A tryptophan, flanked on a sheet of strands by other aromatic rings and by charged side chains, marked the binding site on the target, the single-stranded DNA-binding protein of Fructobacillus. All structures and shifts in binding described here were computed, and none was measured.

The target sequence was: MSMNIAALRGRLVMKTELARTASGKTFTTGRIAVPRNFTNKDGERPTDFFRFVLWGKQAQNFVELVDQGDRIGLDGHLQSSSYEKDGYTHFVTDIYVDHFDLIETRQDKEILRHQLAENELVSDGNDEVVVTDDDLPF

The starting minibinder, of 63 residues, was: DPAEFVIPIAFMFIQEGETEEAKNYLKNRFKDNPKKKEAADELVELGKKDPQAFVKVLEELLQ

Here is the predicted structure of the unmutated complex.
């Protein structure tokens, strides 16, 4: 029996959408941004982006609970697929998620937004947090 | 590949604008069924306009 285990911690790149098949099964797909453990000479932290898939109730929960930029843990397995194009074999590898964790709570995000609003004094108070590769401290 | 993998892979190709990759992937999956293979191009074009309909039709073709 072989072993195939993938576990990642990172941030959701973009809000995912729930898709439903004809038989009623649900899934969602997305990308997770995982910073490497170092910064280069220019002060940049290289980031890896991995595609992932969730099926079933977990997909519904993920779409409901997780927003762009949220810190998440994913665990599951890798699945490889291939196809032929112009005489060459192309490979696709994706993470099929068995379990996810939302690491930052809504309360933690509300506390941060409150602190930022106090520092700005005249803010409209409805700041949207946008996460980019530069904002990922991993 | 079983439907569990084919559907999200083709979906992601379309969502990322990789139209030709999606077509080639599905044609390869349907290589032993000429009617389904011929339908791949139109199915992917449907997916660009209506991803939910694409997912439903693709599942039916995979059964």
């Amino acid at each position: 029996m072989s072993m195939n285990i993938a576990a990642l911690r990172g941030r959701l790149v973009m809000k995912t959408e729930l898709a439903r098949t004809a038989s009623g099964k649900t899934f969602t797909t997305g990308r997770i941004a995982v910073p490497r453990n170092f910064t280069n000479k220019d002060g940049e932290r290289p980031t890896d982006f991995f595609r992932f898939v969730l099926w079933g109730k977990q997909a519904q929960n993920f779409v409901e609970l997780v927003d762009q930029g949220d810190r998440i843990g994913l665990d599951g397995h890798l699945q490889s697929s291939s196809y032929e194009k112009d005489g060459y074999t192309h490979f696709v590898t994706d993470i099929y998620v068995d379990h996810f964790d939302l690491i930052e709570t809504r309360q933690d995000k509300e506390i941060l937004r409150h602190q930022l609003a106090e520092n700005e004094l005249v803010s409209d108070g409805n700041d949207e947090v946008v996460v980019t590769d530069d904002d990922l401290p991993f | 590949d079983p439907a569990e993998f084919v559907i999200p892979i083709a979906f992601m190709f379309i969502q990322e604008g990789e139209t030709e990759e999606a077509k080639n992937y599905l044609k390869n999956r349907f290589k032993d069924n000429p009617k389904k293979k011929e339908a791949a191009d139109e199915l992917v074009e449907l997916g660009k306009k209506d991803p939910q309909a694409f997912v439903k039709v693709l599942e039916e073709l995979l059964q």

The binder's first helix lay across that tryptophan, Trp55, and the target's Phe27 and Val53. Its second helix rested on target Tyr83, and its fourth met the target from Ala19 to Ser23. Each design was made from the current lead, initially this starting sequence, and compared with it.

The first design combined D1N, E16H and K56D, and gave a large predicted loss. In the lead, binder Asp1 hydrogen-bonded to target Ser81, Glu16 formed salt bridges with target Arg31 and Arg51, and Lys56 rested on target Thr21 and Ala22. The variant could not be placed reliably. Removing the acid beside the arginines was a plausible cause, though it was not tested alone.

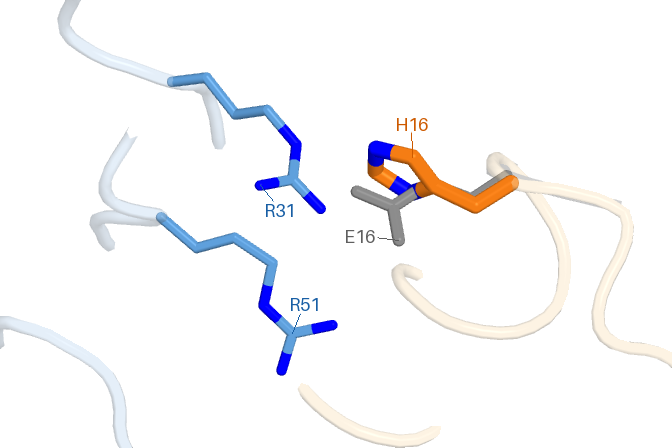
E16H is laid onto the lead's pose beside target Arg31 and Arg51, with the old side chain gray, the new one orange and target residues blue. These views use one predicted model apiece and draw its polar contacts as dashes; the text goes by what most predictions agree on, which may be fewer bonds.

With Q52T alone, predicted binding was greatly reduced. Binder Gln52 had lain against target Ala19 and hydrogen-bonded to the backbone of target Arg20, whereas threonine made no lasting contact. The shorter, branched side chain probably could not reach the strand.

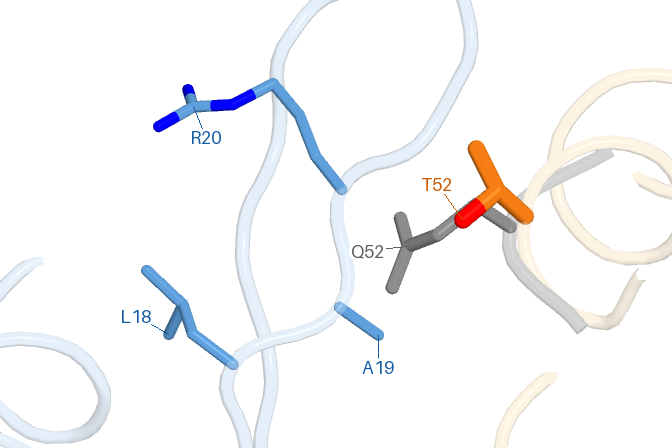
Q52T is shown with target Leu18, Ala19 and Arg20.

F11Y made the design far less likely to bind, by the model. Binder Phe11 had sat against target Ala19 and Phe27, and with tyrosine no dependable arrangement emerged. The contacts did not explain why an added hydroxyl cost so much.

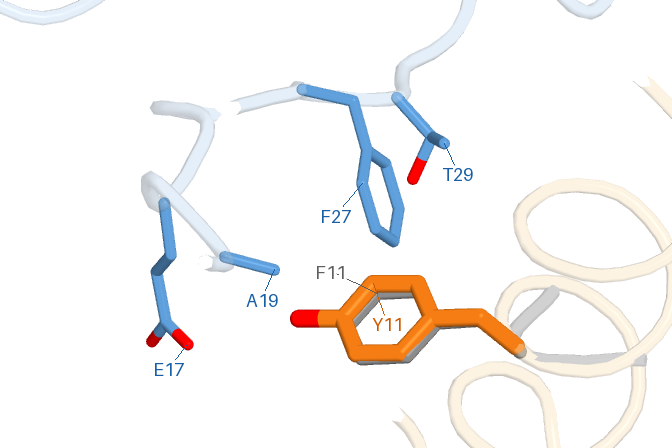
F11Y appears among target Glu17, Ala19, Phe27 and Thr29.

For I7R, E16Y and V55Q together, the predicted effect was strongly negative. Binder Ile7 and Val55 had both covered target Phe27, and the new complex was too uncertain to inspect. Polar replacements probably suited that ring poorly, while tyrosine offered no charge to pair with the target's arginines.

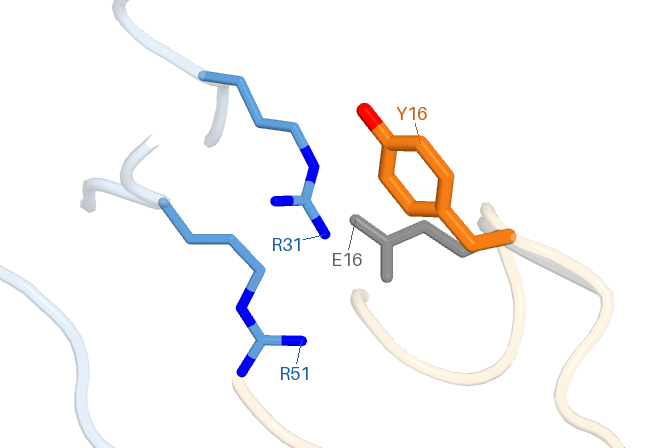
E16Y is overlaid on the lead's pose near target Arg31 and Arg51.

E4N, E16L and E59K brought a large predicted loss, with no reliable placement. Binder Glu4 had contacted target Trp55, and Glu59 had hydrogen-bonded to target Thr21, Ser23 and the loop backbone. Replacing these acids and binder Glu16 may have cost hydrogen bonds as well as attraction to the site's basic residues.

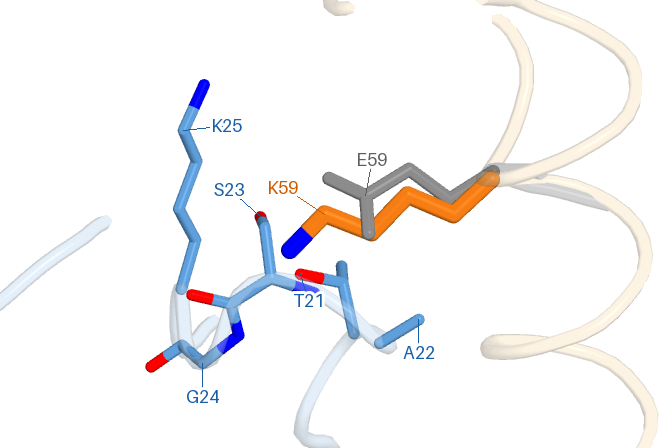
E59K is laid onto the lead's pose beside target residues Thr21 to Lys25.

The design carrying E4S, K56Y and E59I was much less likely to bind, by the model, and its position was unresolved. Binder Lys56 and Glu59 had both met the target loop around Ala22. An isoleucine side chain cannot accept hydrogen bonds there, which offered one possible explanation.

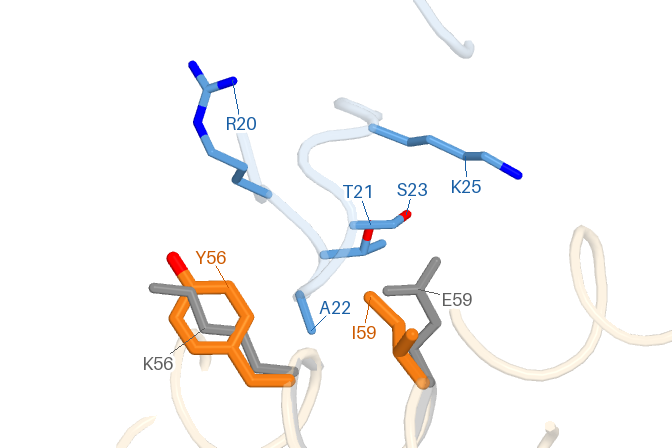
K56Y and E59I are overlaid on the lead's pose by target Thr21, Ala22 and Ser23.

Combining F11M, E21L and E59S sharply reduced predicted binding and left no trustworthy complex. Binder Glu21 had only grazed target Tyr83 and Lys85, so the likelier costs were the ring removed from beside target Phe27 and the acid removed from beside the target loop.

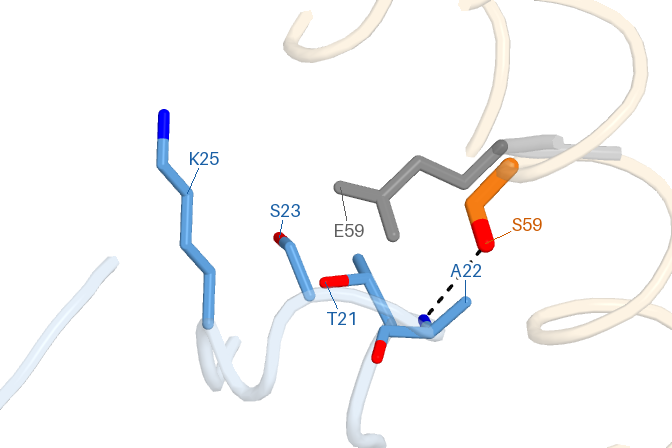
E59S is shown with target Thr21, Ala22, Ser23 and Lys25.

N28T with E59D produced a predicted gain, and this design became the current lead. Binder Thr28 stayed against target Tyr83 and added a hydrogen bond to the backbone of target Glu84. Binder Asp59 gave up the bonds to the target's Thr21 and Ser23 side chains but kept those to the Ala22 and Ser23 backbone. The new bond or a better fit of the shorter acid could have been responsible.

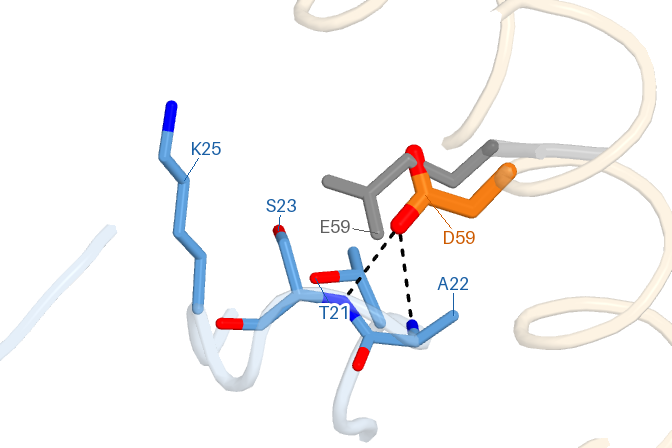
E59D appears beside target Thr21, Ala22, Ser23 and Lys25.

F11Y was then made on the new lead, and predicted binding improved, so the change was kept. Binder Tyr11 retained the contacts with target Ala19 and Phe27 and also reached target Thr29, which probably supplied the benefit. Since the same change had been very costly before, its value evidently depended on N28T, E59D or both, perhaps through a small shift in how the binder sat.

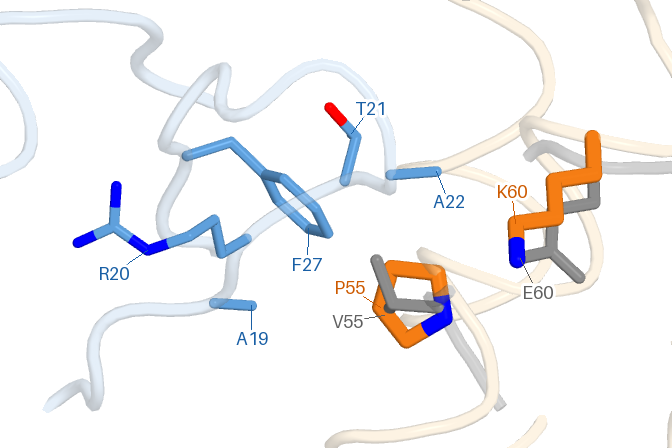
V55P and E60K are shown with target Thr21, Ala22 and Phe27.

Immediately before that F11Y design, V55P and E60K had been tested with F5Y on the lead carrying N28T and E59D, and the predicted effect was negative, so none was kept. Binder Tyr5 still lay on target Gln79 and Tyr96, and Lys60 on target Ala22, but Pro55 lost valine's contact with target Thr21. Binder Gln52 also moved its hydrogen bond from the target's Arg20 backbone to that of Leu18, suggesting that proline had distorted the fourth helix. The next design therefore started from the lead with N28T, E59D and F11Y.

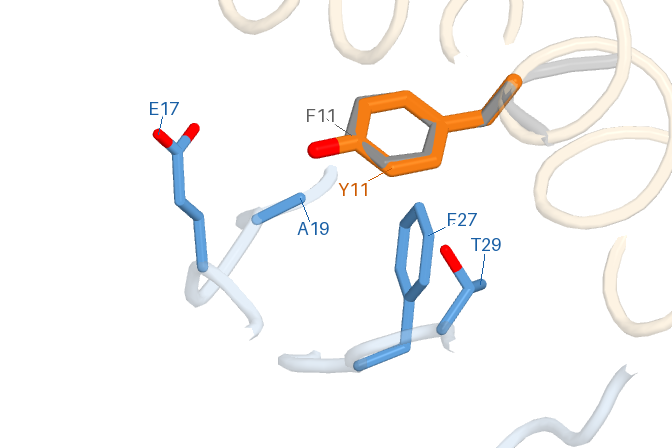
F11Y is shown with target Glu17, Ala19, Phe27 and Thr29.

E4Q, I7S and Y25E gave a large predicted loss, and the binder could not be positioned with confidence. The replaced residues had rested on target Trp55, Phe27 and Tyr83, respectively. A small serine and a charged glutamate were probably poor cover for the latter two rings.

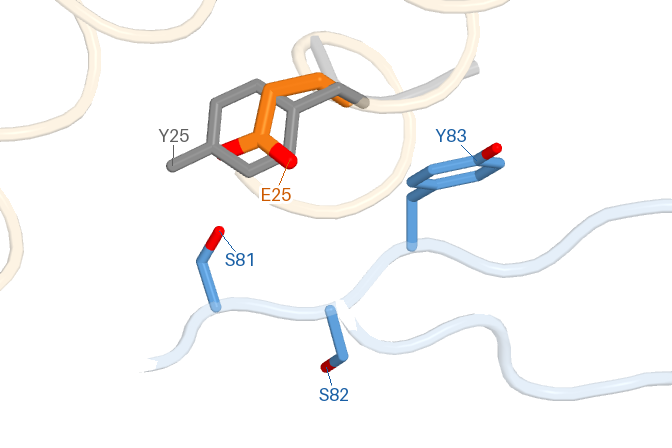
Y25E appears beside target Ser81, Ser82 and Tyr83.

With P8A, E21D and N24A, the predicted effect was positive, and all three entered the current lead. Binder Ala8 only brushed target Phe27, Val53 and Trp55, where proline had packed, while Ala24 remained against target Tyr83 and Lys85. Binder Asp21 added a hydrogen bond to that tyrosine and a salt bridge to that lysine, and Glu4 traded its backbone bond with target Trp55 for a salt bridge with target Lys25. These polar pairings may have outweighed the lighter packing.

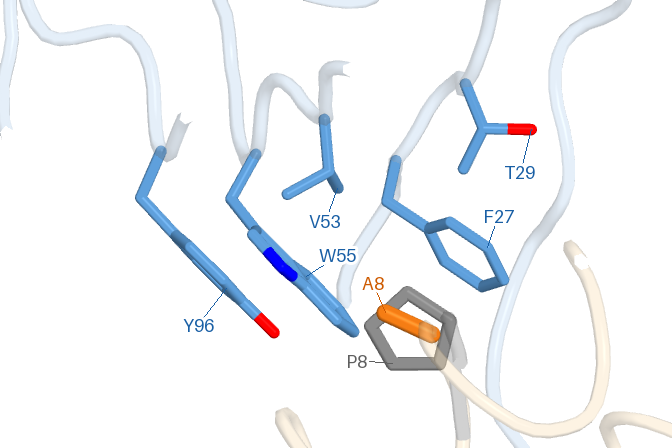
P8A is shown among target Phe27, Val53, Trp55 and Tyr96.

A8S, Y25L and D59E greatly reduced predicted binding. Yet binder Ser8 packed against target Phe27 and Val53, Leu25 stayed on target Tyr83, and Glu59 recovered hydrogen bonds to target Thr21 and Ser23. The local contacts thus explained little. Elsewhere, binder Arg29 lost its bond to the backbone of target Ser82, and Gln52 its packing against target Arg20, possibly reflecting an unfavorable shift of the whole binder.

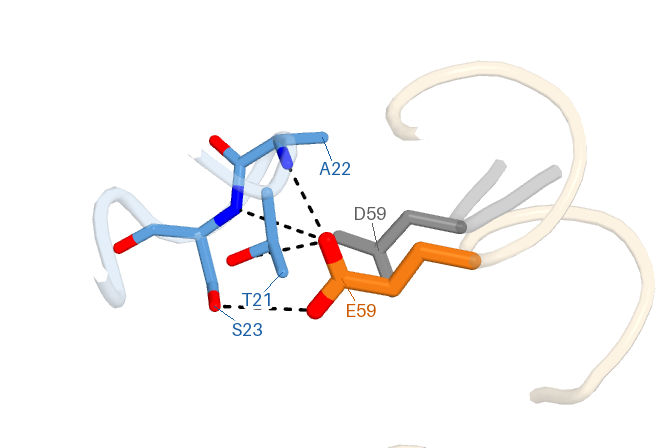
D59E appears with target Thr21, Ala22 and Ser23.

After D1G, E4D and E16D, predicted binding was essentially unchanged, and the lead stood. Binder Gly1 lost the hydrogen bond to target Ser81, but Asp4 still paired with target Lys25, and Asp16 with target Arg31 and Arg51. Charge appeared to matter more than length at these two acidic positions.

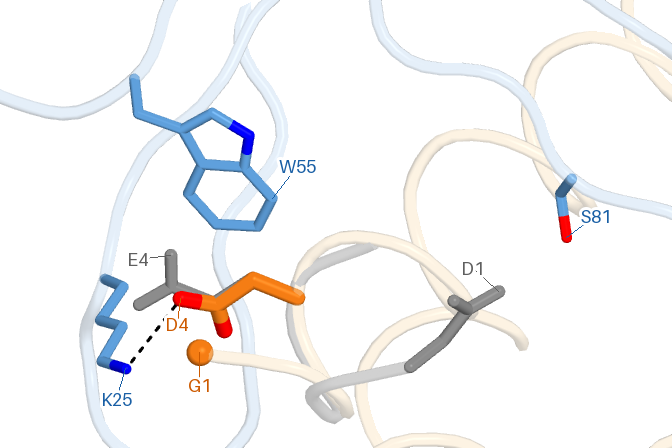
E4D and D1G are shown with target Lys25, Trp55 and Ser81.

A8E, E20R and D59H left the design far less likely to bind, by the model, with no credible placement. Glutamate in place of binder Ala8 probably pushed a charge into the target's nonpolar patch, and Arg20 may have repelled target Lys85. Histidine also removed the binder acid that had held the target loop.

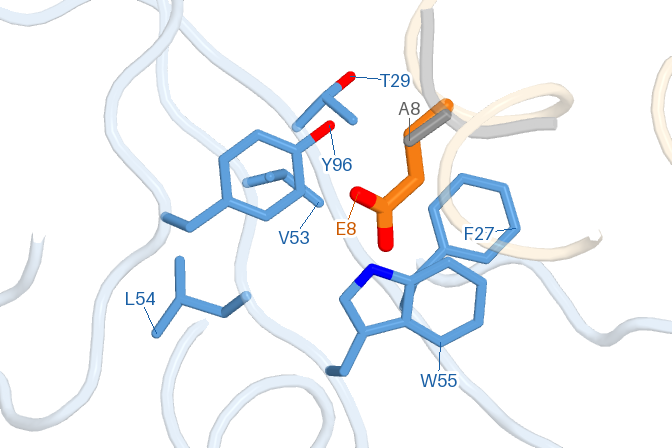
A8E is laid onto the lead's pose among target Phe27, Val53, Trp55 and Tyr96.

Y25H with R29K had a roughly neutral predicted effect and was not retained. Binder His25 lay against target Tyr83 as tyrosine had, and Lys29 bonded to target Ser81 instead of the Ser82 backbone. Another ring and another hydrogen-bond donor apparently served about equally well.

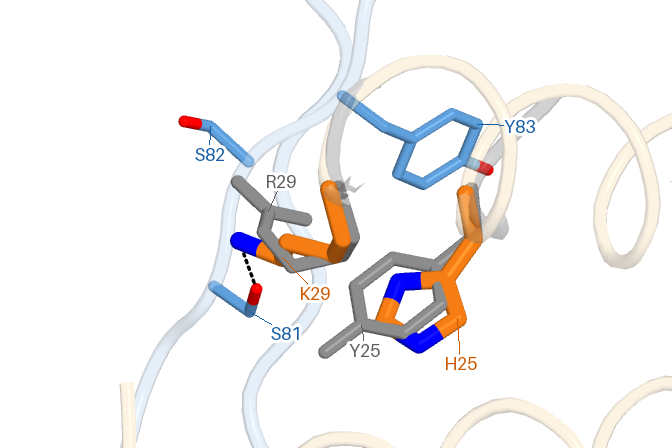
Y25H and R29K appear beside target Ser81, Ser82 and Tyr83.

E4F and I9K resulted in a predicted loss. Where isoleucine had scarcely touched the sheet, binder Lys9 formed a salt bridge with target Asp94 and bonded to the backbone of target Gln79. Binder Phe4 stayed on target Trp55 but could not pair with target Lys25, which took binder Asp1 as its partner. Losing the acid at position 4 may have been the cost, although the two changes were not separated.

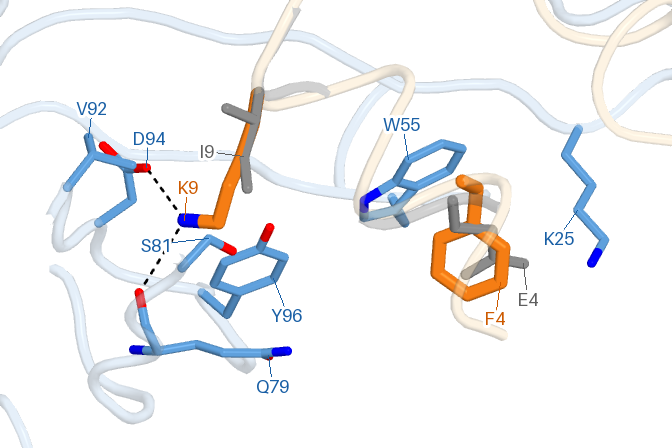
I9K and E4F are shown with target Lys25, Trp55, Gln79 and Asp94.

F5P, I9R and E16D made a design more likely to bind, by the model, and it became the current lead. Binder Arg9 lay against target Val92 and formed a salt bridge with target Asp94, while Asp16 kept its pairing with target Arg31 and Arg51. Binder Pro5 largely gave up phenylalanine's contact with target Gln79 and Tyr96, and Asp1 gained a salt bridge to target Lys25. The added charge pairs plausibly drove the gain, but no change was isolated.

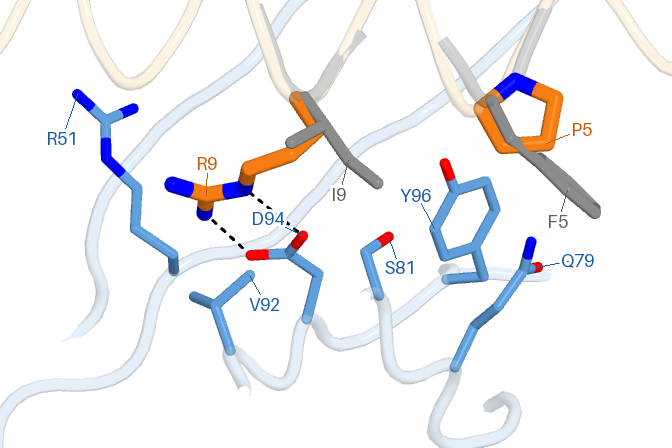
I9R and F5P appear with target Gln79, Val92, Asp94 and Tyr96.

D1I and I7V left predicted binding about the same and were not carried forward. Binder Val7 covered target Phe27 as isoleucine had, while Ile1 lost the salt bridge to target Lys25. That terminal pairing seemed dispensable, and a smaller nonpolar residue seemed sufficient beside the ring.

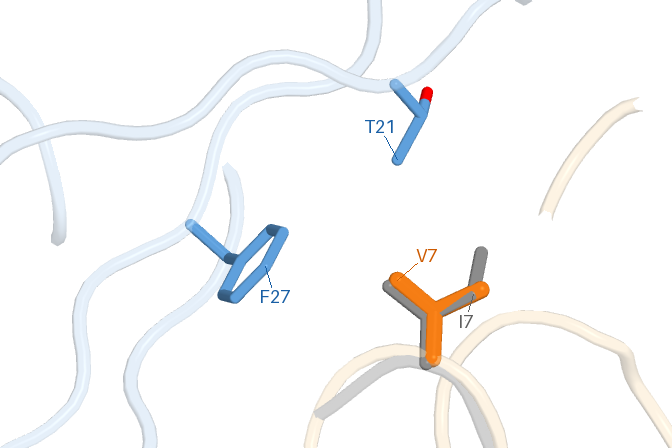
I7V is shown with target Thr21 and Phe27.

The best design overall carried F5P, P8A, I9R, F11Y, E16D, E21D, N24A, N28T and E59D. Its predicted binding was greatly improved over the start, and its interface was modelled with confidence.

Its sequence was: DPAEPVIARAYMFIQDGETEDAKAYLKTRFKDNPKKKEAADELVELGKKDPQAFVKVLDELLQ

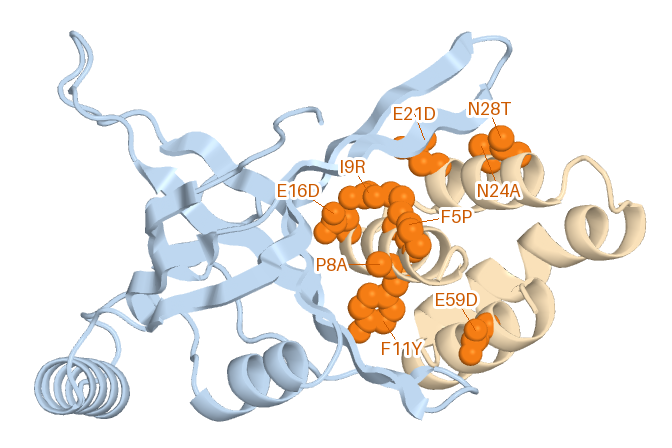
The final complex shows the target in pale blue and the binder in pale orange, with side chains that differ from the start as orange spheres.

Taken together, the predictions favored a nonpolar center bordered by matched charges. At the center, they favored aliphatic residues at binder positions 7 and 55 over target Phe27, a small nonpolar residue at 8 near target Trp55, and a ring at 11, with tyrosine preferred only once positions 28 and 59 had changed. Binder Met12 and Phe13 also covered the sheet but were never varied. Around target Tyr83, the preferred designs had a ring at binder position 25, alanine at 24 and threonine at 28.

At the edges, the predictions favored binder acids at 4, 16 and 21, facing the target's Lys25, Arg31 with Arg51, and Lys85, respectively, and arginine at 9 facing target Asp94. They also favored glutamine at 52 and aspartate at 59 for hydrogen bonds to the target backbone. They argued against shortening binder Gln52 to threonine and, on the less direct evidence of combined changes, against removing the acids at 4, 16 or 59, placing polar or charged groups on the target's Phe27 patch, or putting proline at binder position 55.